User: The target is a DUF2249 domain-containing protein from Propionibacteriales, possibly a single domain of it.

Target sequence: MATQLNLAKAPARHGGCGCGCGDASDATPELLASSLPKVVRHGAIIGGLTSMKPGQKVVLVVDHDPLPLLTQLNRVAPDALDLAYLERGPELFRLEFTRR

Starting binder sequence: SSSMSLIEQLERIIEILEKAAKEGKLTKEQKELAEIGLGAAYLLKENGIITEEQFNRFFRLFEMVYNGNVKEGLKELKKLLKEVKKENQ

The two are predicted to dock like this:
Amino acid sequence: MATQLNLAKAPARHGGCGCGCGDASDATPELLASSLPKVVRHGAIIGGLTSMKPGQKVVLVVDHDPLPLLTQLNRVAPDALDLAYLERGPELFRLEFTRR
Amino acid sequence: SSSMSLIEQLERIIEILEKAAKEGKLTKEQKELAEIGLGAAYLLKENGIITEEQFNRFFRLFEMVYNGNVKEGLKELKKLLKEVKKENQ
């Protein structure tokens, strides 16, 4: 379980798209936070989001509003990402990040 | 380009932590940087840039830093990162 998903890899069956790809078509890839091992979760999300090229998008899927993560992102990579909430609880949050 | 690769992020985190270690103890924010560094190493492994063995070395060394063996852990982290950089460009 700890190493099953690859945050910053494009699956080959999706046309070789960039990092953070989910298993859907060329739609915006989704990253399920719960699929990442807990000990690396925050760091992997931050690393993946900040390594995106301009215009790339990923949807972070979490079970809570990830306010501490957003604070860390603003400190580490100010002005690098645009954020849009696609779904805002109560059980599931979907945050779309776009690299500026 | 303003984007920073995973290897560059890891290198910068290690530099920041190394400067902080001169003061003998990491703050809460600096421990968060160690977590981010380990996350970057995990992504390098998932992308095939480093091996699982190299990731396990990063994991043990970052854990060492997080638990207070900061100077020794960072010295070994720098060495491991240098090996990785040579192997990947």
């Amino acid at each position: 379980m700890a190493t099953q998903l690859n945050l910053a890899k494009a699956p080959a069956r999706h046309g070789g798209c960039g990092c953070g790809c989910g298993d859907a078509s060329d739609a915006t890839p989704e990253l399920l936070a719960s699929s990442l091992p807990k000990v690396v979760r925050h760091g992997a999300i931050i690393g993946g989001l900040t390594s995106m090229k301009p215009g790339q998008k990923v949807v972070l899927v979490v079970d809570h509003d990830p306010l501490p993560l957003l604070t860390q992102l603003n400190r580490v990579a100010p002005d690098a990402l645009d954020l849009a909430y696609l779904e805002r609880g109560p059980e599931l949050f979907r945050l779309e990040f776009t690299r500026r | 380009s303003s984007s920073m690769s995973l290897i560059e992020q890891l290198e910068r985190i290690i530099e920041i932590l190394e400067k902080a270690a001169k003061e003998g103890k990491l703050t809460k924010e600096q421990k968060e940087l160690a977590e981010i560094g380990l996350g970057a190493a995990y992504l390098l492994k998932e992308n095939g840039i480093i091996t699982e063995e190299q990731f396990n070395r990063f994991f043990r060394l970052f854990e060492m830093v997080y638990n207070g063996n900061v100077k020794e852990g960072l010295k070994e982290l720098k060495k491991l990162l240098k090996e990785v950089k040579k192997e990947n460009q």

Advisor: All structures and binding effects here are computed predictions, not experimental measurements.

User: The first mutation is N47Y, in binder helix 2, where N47 has no lasting contact with the target. It would impair recognition. True?

Advisor: Not true; predicted recognition stays about steady. Y47 finds no lasting partner either, which probably explains the indifference. The starting design remains the baseline.

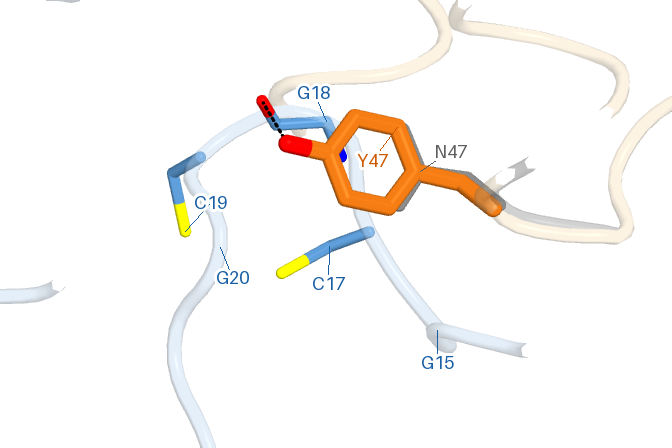
N47Y near target G15, C17 and C19, with the old binder laid onto the new pose, the old side chain gray, the new one orange and target residues blue. Dashes in these pictures mark polar contacts in a single prediction; some don't hold up in repeat predictions, and the text doesn't count them.

User: E46, next door, only grazes target L5. Does E46W improve binding?

Advisor: No, it is a large predicted regression. The model cannot place this binder reliably. Losing the charge or adding bulk may be responsible, but so faint a contact explains little.

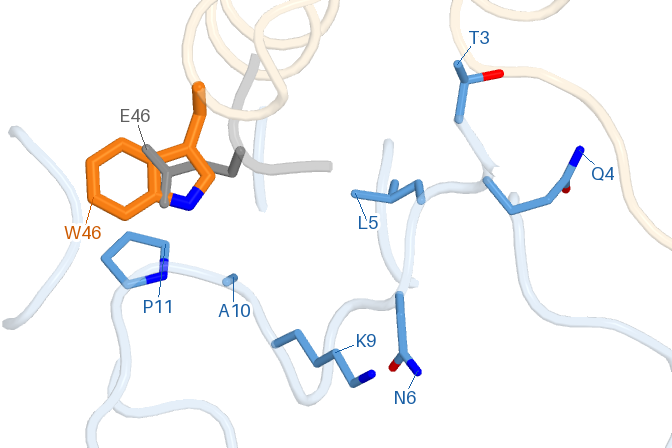
E46W with target Q4, L5 and N6.

User: F59, in helix 3, rests against target V39. What happens to binding with F59R?

Advisor: Predicted binding decreases, and the binding arrangement becomes uncertain. Charged arginine is probably a poor substitute for an aromatic ring beside nonpolar valine.

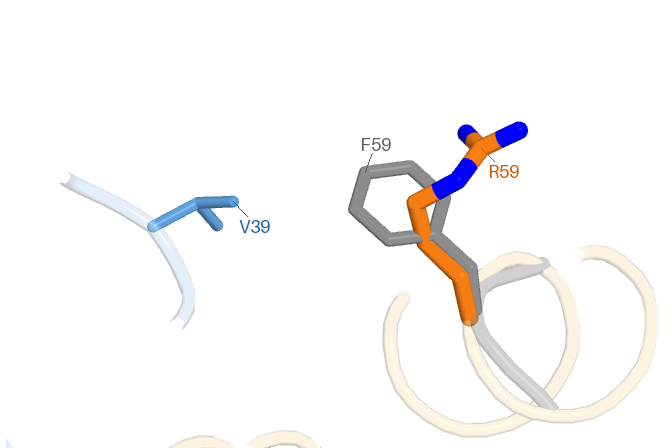
F59R and target V39, with the variant laid onto the earlier design's pose.

User: L6, in helix 1, lies against target G47 and S51, while E35, in helix 2, brushes target G43. True or false: L6Y+E35M binds less tightly than the baseline.

Advisor: True, it is predicted to bind far less tightly, with no dependable pose. Burying the tyrosine hydroxyl or losing the glutamate could be costly, but this design cannot separate the two.

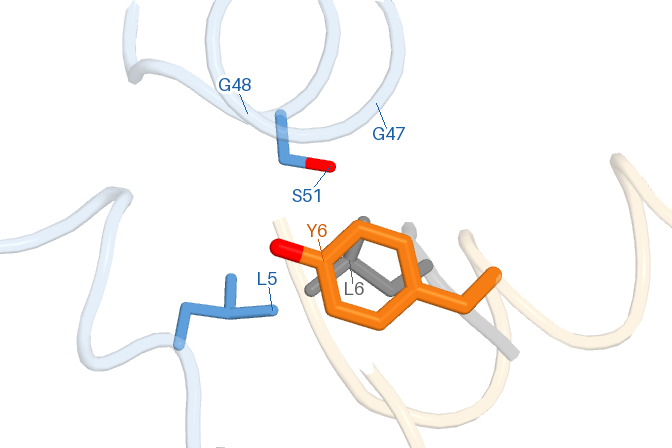
L6Y, from L6Y+E35M, with target L5, G47, G48 and S51.

User: G39, in helix 2, lightly touches target V40, G43 and A44. Is G39Q a stronger or weaker binder than the baseline?

Advisor: Much weaker, in the prediction, and its placement is unresolved. Glycine probably lets the two helices approach closely, leaving no room for a glutamine side chain.

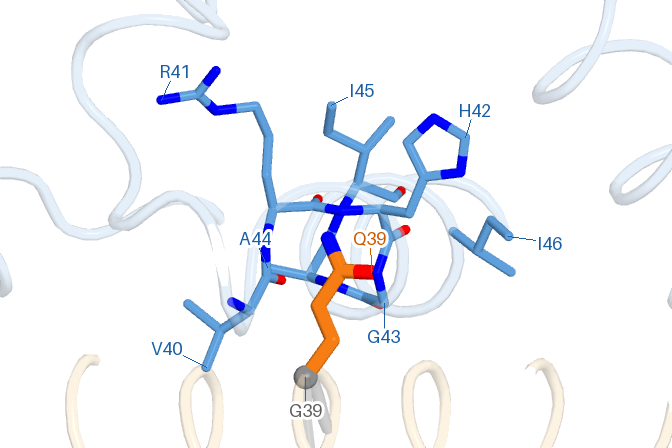
G39Q with target V40, G43 and A44, the variant laid onto the earlier design's pose.

User: E32, in helix 2, hydrogen-bonds to target Q72 and forms a salt bridge with target R75. How does E32Y affect the bound state?

Advisor: The modelled bound state is greatly destabilised, and no trustworthy pose emerges. Tyrosine lacks the negative charge that pairs with arginine, so a polar anchor is probably lost.

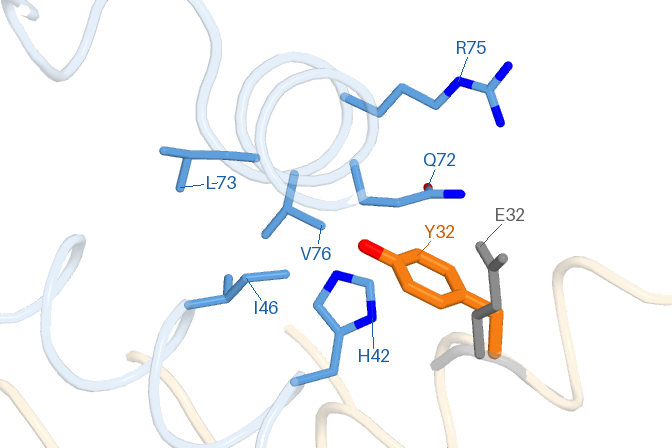
E32Y with target Q72, R75 and V76.

User: Y42, in helix 2, nestles against target L36, P37 and V40. Y42K would impair recognition. True?

Advisor: True, predicted recognition is severely impaired, leaving the pose in doubt. A broad ring can cover that nonpolar patch, whereas slender, charged lysine presumably cannot.

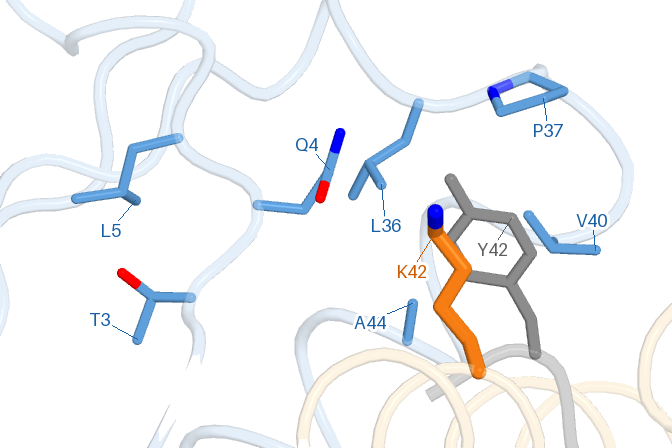
Y42K with target L36, P37 and V40.

User: Back to E35 and its light contact with target G43. Is E35D an improvement?

Advisor: No; predicted binding is about the same. D35 still skims G43, although binder L6 loses its contact with target S51. Keeping the charge while shortening the side chain seems tolerable here. The baseline is unchanged.

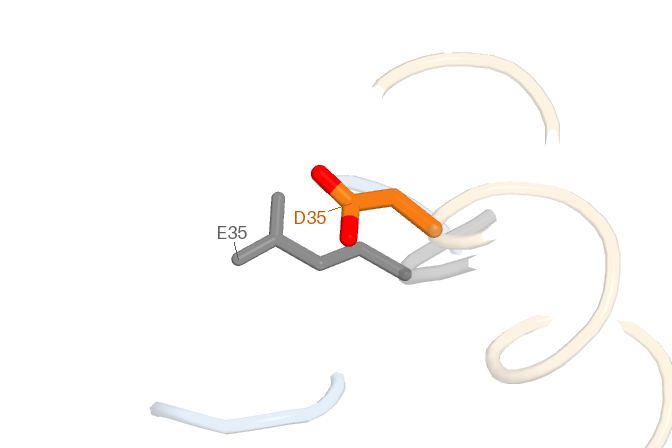
E35D, with no target residue close enough to be drawn.

User: E29, in helix 2, makes no persistent target contact. What happens to binding with E29Q?

Advisor: Binding is expected to decrease, and the model is unsure where the binder sits. Direct contacts do not explain this, though the lost charge may weaken a longer-range attraction to target R75.

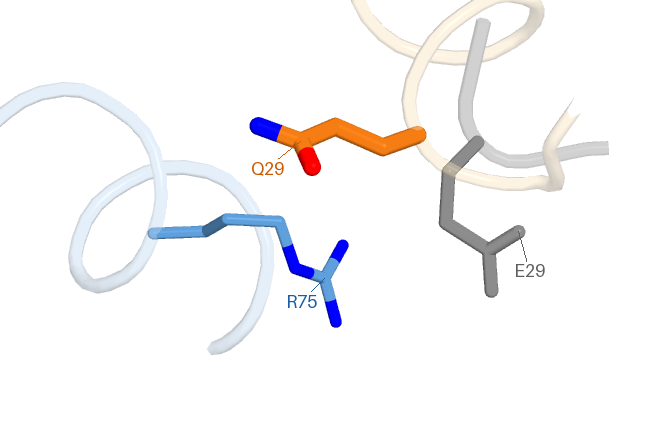
E29Q with target R75.

User: L6A replaces the leucine lying against target G47 and S51. True or false: it binds less tightly than the baseline.

Advisor: True, it is predicted to bind less tightly, without a well-defined pose. Alanine is probably too short to cover these small target residues.

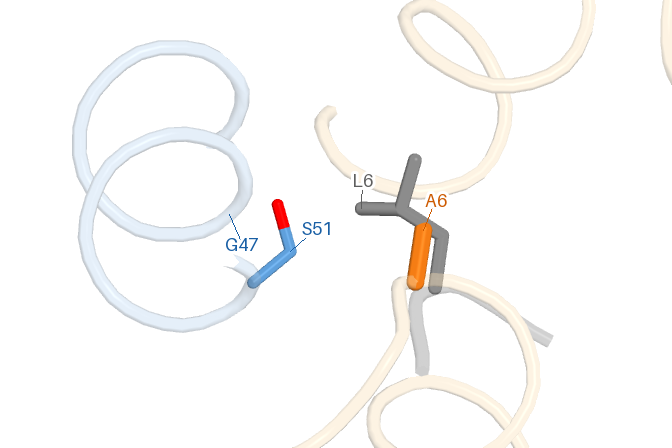
L6A with target G47 and S51.

User: A40, in helix 2, just reaches target G43. Is A40L stronger or weaker than the baseline?

Advisor: Stronger, by prediction. L40 settles against target G47, while binder L6 loses contact with target S51. Glycine leaves an exposed stretch of helix that the longer nonpolar side chain can probably cover. A40L becomes the baseline.

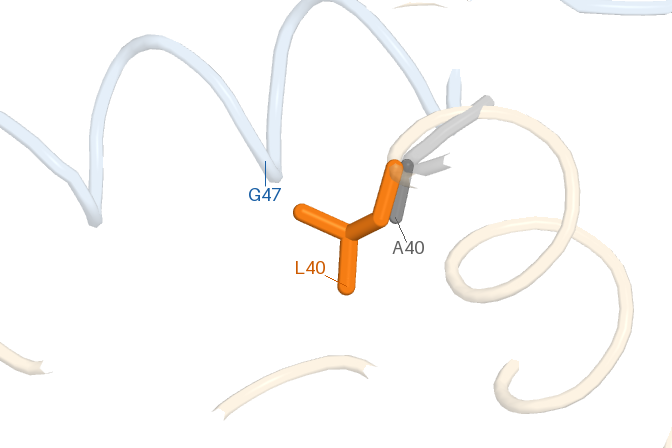
A40L with target G47.

User: L38, in helix 2, presses against target V40. What is the impact of L38T on the bound state?

Advisor: The computed bound state is strongly destabilised. T38 hardly reaches V40, and a new contact between binder E29 and target R75 does not compensate. Threonine is shorter, more polar and less suited to a helix, any of which could contribute.

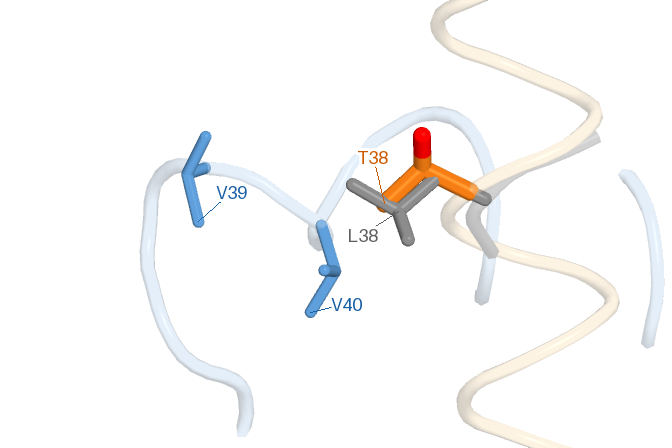
L38T with target V39 and V40.

User: In this baseline, L6 only brushes target G47 and S51, and F59 rests on target V39. L6F+F59Y would impair recognition. True?

Advisor: Not true; predicted recognition improves. F6 lies against target L5 and S51, and Y59 keeps the V39 contact. The pose shifts, with binder Y42 gaining contact with target L36 and binder I36 losing target G43. A larger nonpolar side chain may fill the space at position 6 better, but neither mutation can be credited alone. Both enter the baseline.

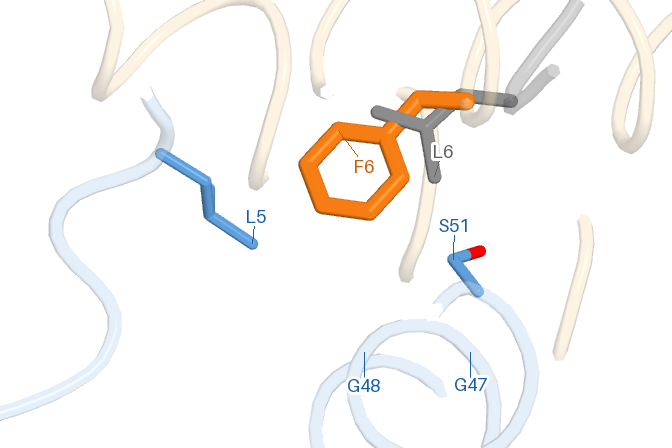
L6F, from L6F+F59Y, with target L5, G47, G48 and S51.

User: Q9, in helix 1, leans on target S51 and hydrogen-bonds to it and to target T50, including the T50 backbone. Does Q9N improve binding?

Advisor: Yes, a predicted improvement. N9 keeps hydrogen bonds to T50 and S51, and its backbone partner becomes target G47. Binder S5 now meets S51 and binder E8 forms a salt bridge with target K53, while binder Y59 leaves target V39. The shorter amide may let helix 1 sit closer. Q9N joins the baseline.

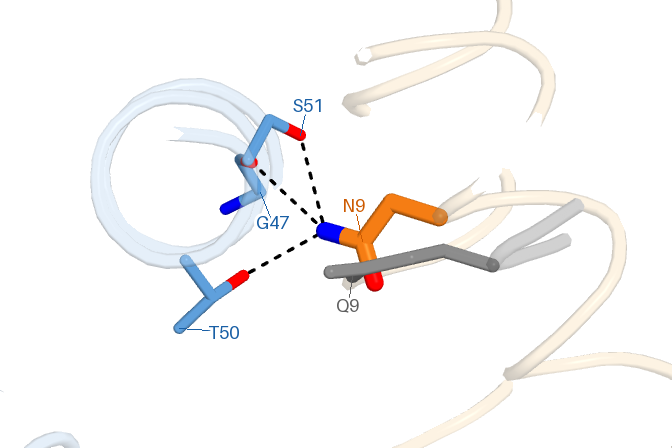
Q9N with target G47, T50 and S51.

User: L43, in helix 2, sits against target A44. What happens to binding with L43M?

Advisor: Predicted binding decreases sharply. M43 still meets A44, but the pose shifts. The retained contact does not account for the loss; branched leucine may hold the helices in register better than flexible methionine.

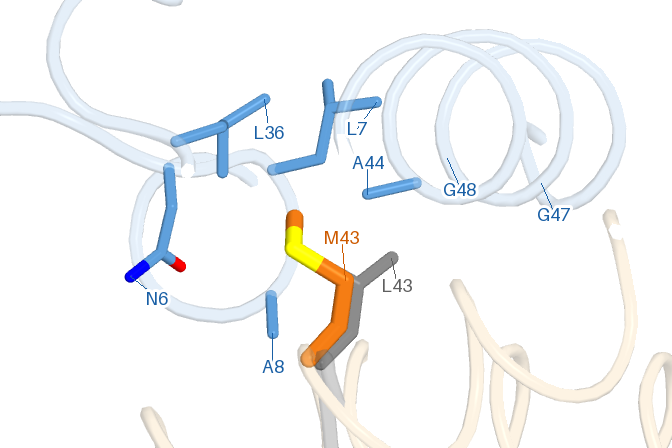
L43M with target L36, A44, G47 and G48.

User: I36, in helix 2, contacts target I46 and V76. True or false: I36V binds less tightly than the baseline.

Advisor: False; it is predicted to bind more tightly. V36 keeps I46 but gives up V76, and the pose shifts. Binder E35 gains a hydrogen bond to target Q72, although binder E8 loses its salt bridge and binder K28 approaches the like-charged target R75. The smaller side chain may let the helix seat better. I36V is carried forward.

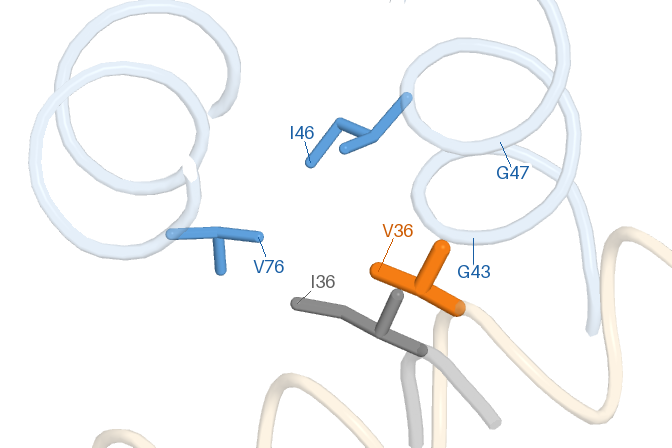
I36V with target G43, I46, G47 and V76.

User: E46 has no stable target contact in this baseline. Is E46M stronger or weaker?

Advisor: Much weaker, according to the model. M46 only grazes target L36, and the pose shifts. Since tryptophan also fares badly here, the glutamate's charge or polarity may matter, though the contacts do not show how.

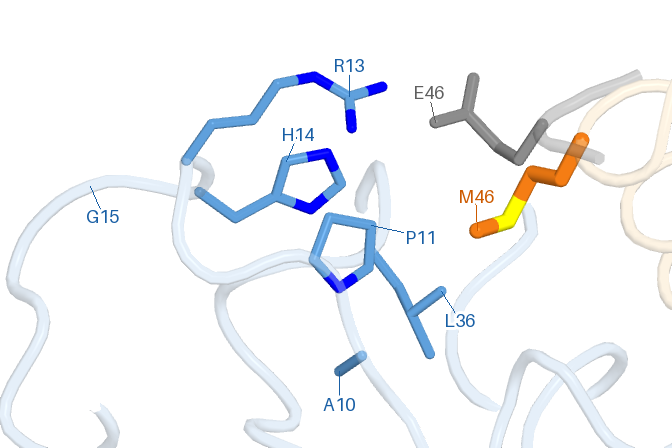
E46M with target P11, R13, H14 and L36.

User: Which design is best overall, and what does this target want from a binder?

Advisor: The best is L6F+Q9N+I36V+A40L+F59Y, predicted to bind far better than the starting design, with a confidently modelled interface.

Final binder sequence: SSSMSFIENLERIIEILEKAAKEGKLTKEQKELAEVGLGLAYLLKENGIITEEQFNRFYRLFEMVYNGNVKEGLKELKKLLKEVKKENQ

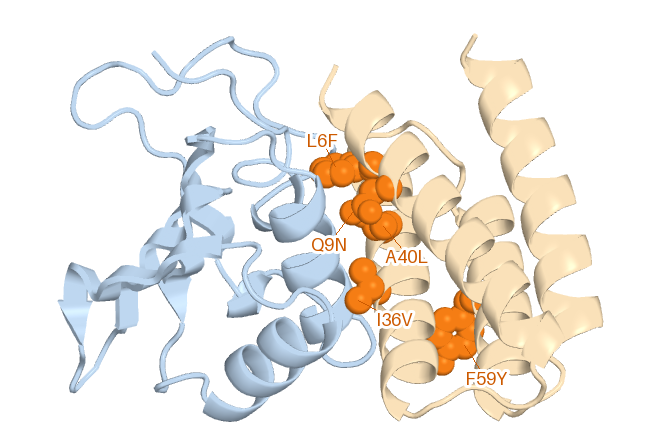
The final complex, with the target pale blue, the binder pale orange and side chains that differ from the start as orange spheres.

The predictions favor a closely fitted, mostly nonpolar face on binder helix 2. That means leucine at 38 and tyrosine at 42 for the target's L36, P37 and V40 patch, leucines at 40 and 43 against target G47 and A44, compact valine at 36 against target I46, and glycine at 39 where space looks tight.

Polar contacts flank this core. The predictions favor a short amide at binder position 9 for target G47, T50 and S51, and glutamate at 32 for target R75, with binder E29 and E35 also meeting target R75 and Q72. Phenylalanine at 6 and tyrosine at 59 are supported only as a pair, and Y59 has no steady target contact in the final model.

The predictions argue against glutamine at 39, alanine at 6, threonine at 38, methionine at 43 and positive charges at 42 or 59. They also disfavor removing the acids at 29, 32 and 46, even where no direct contact shows their value.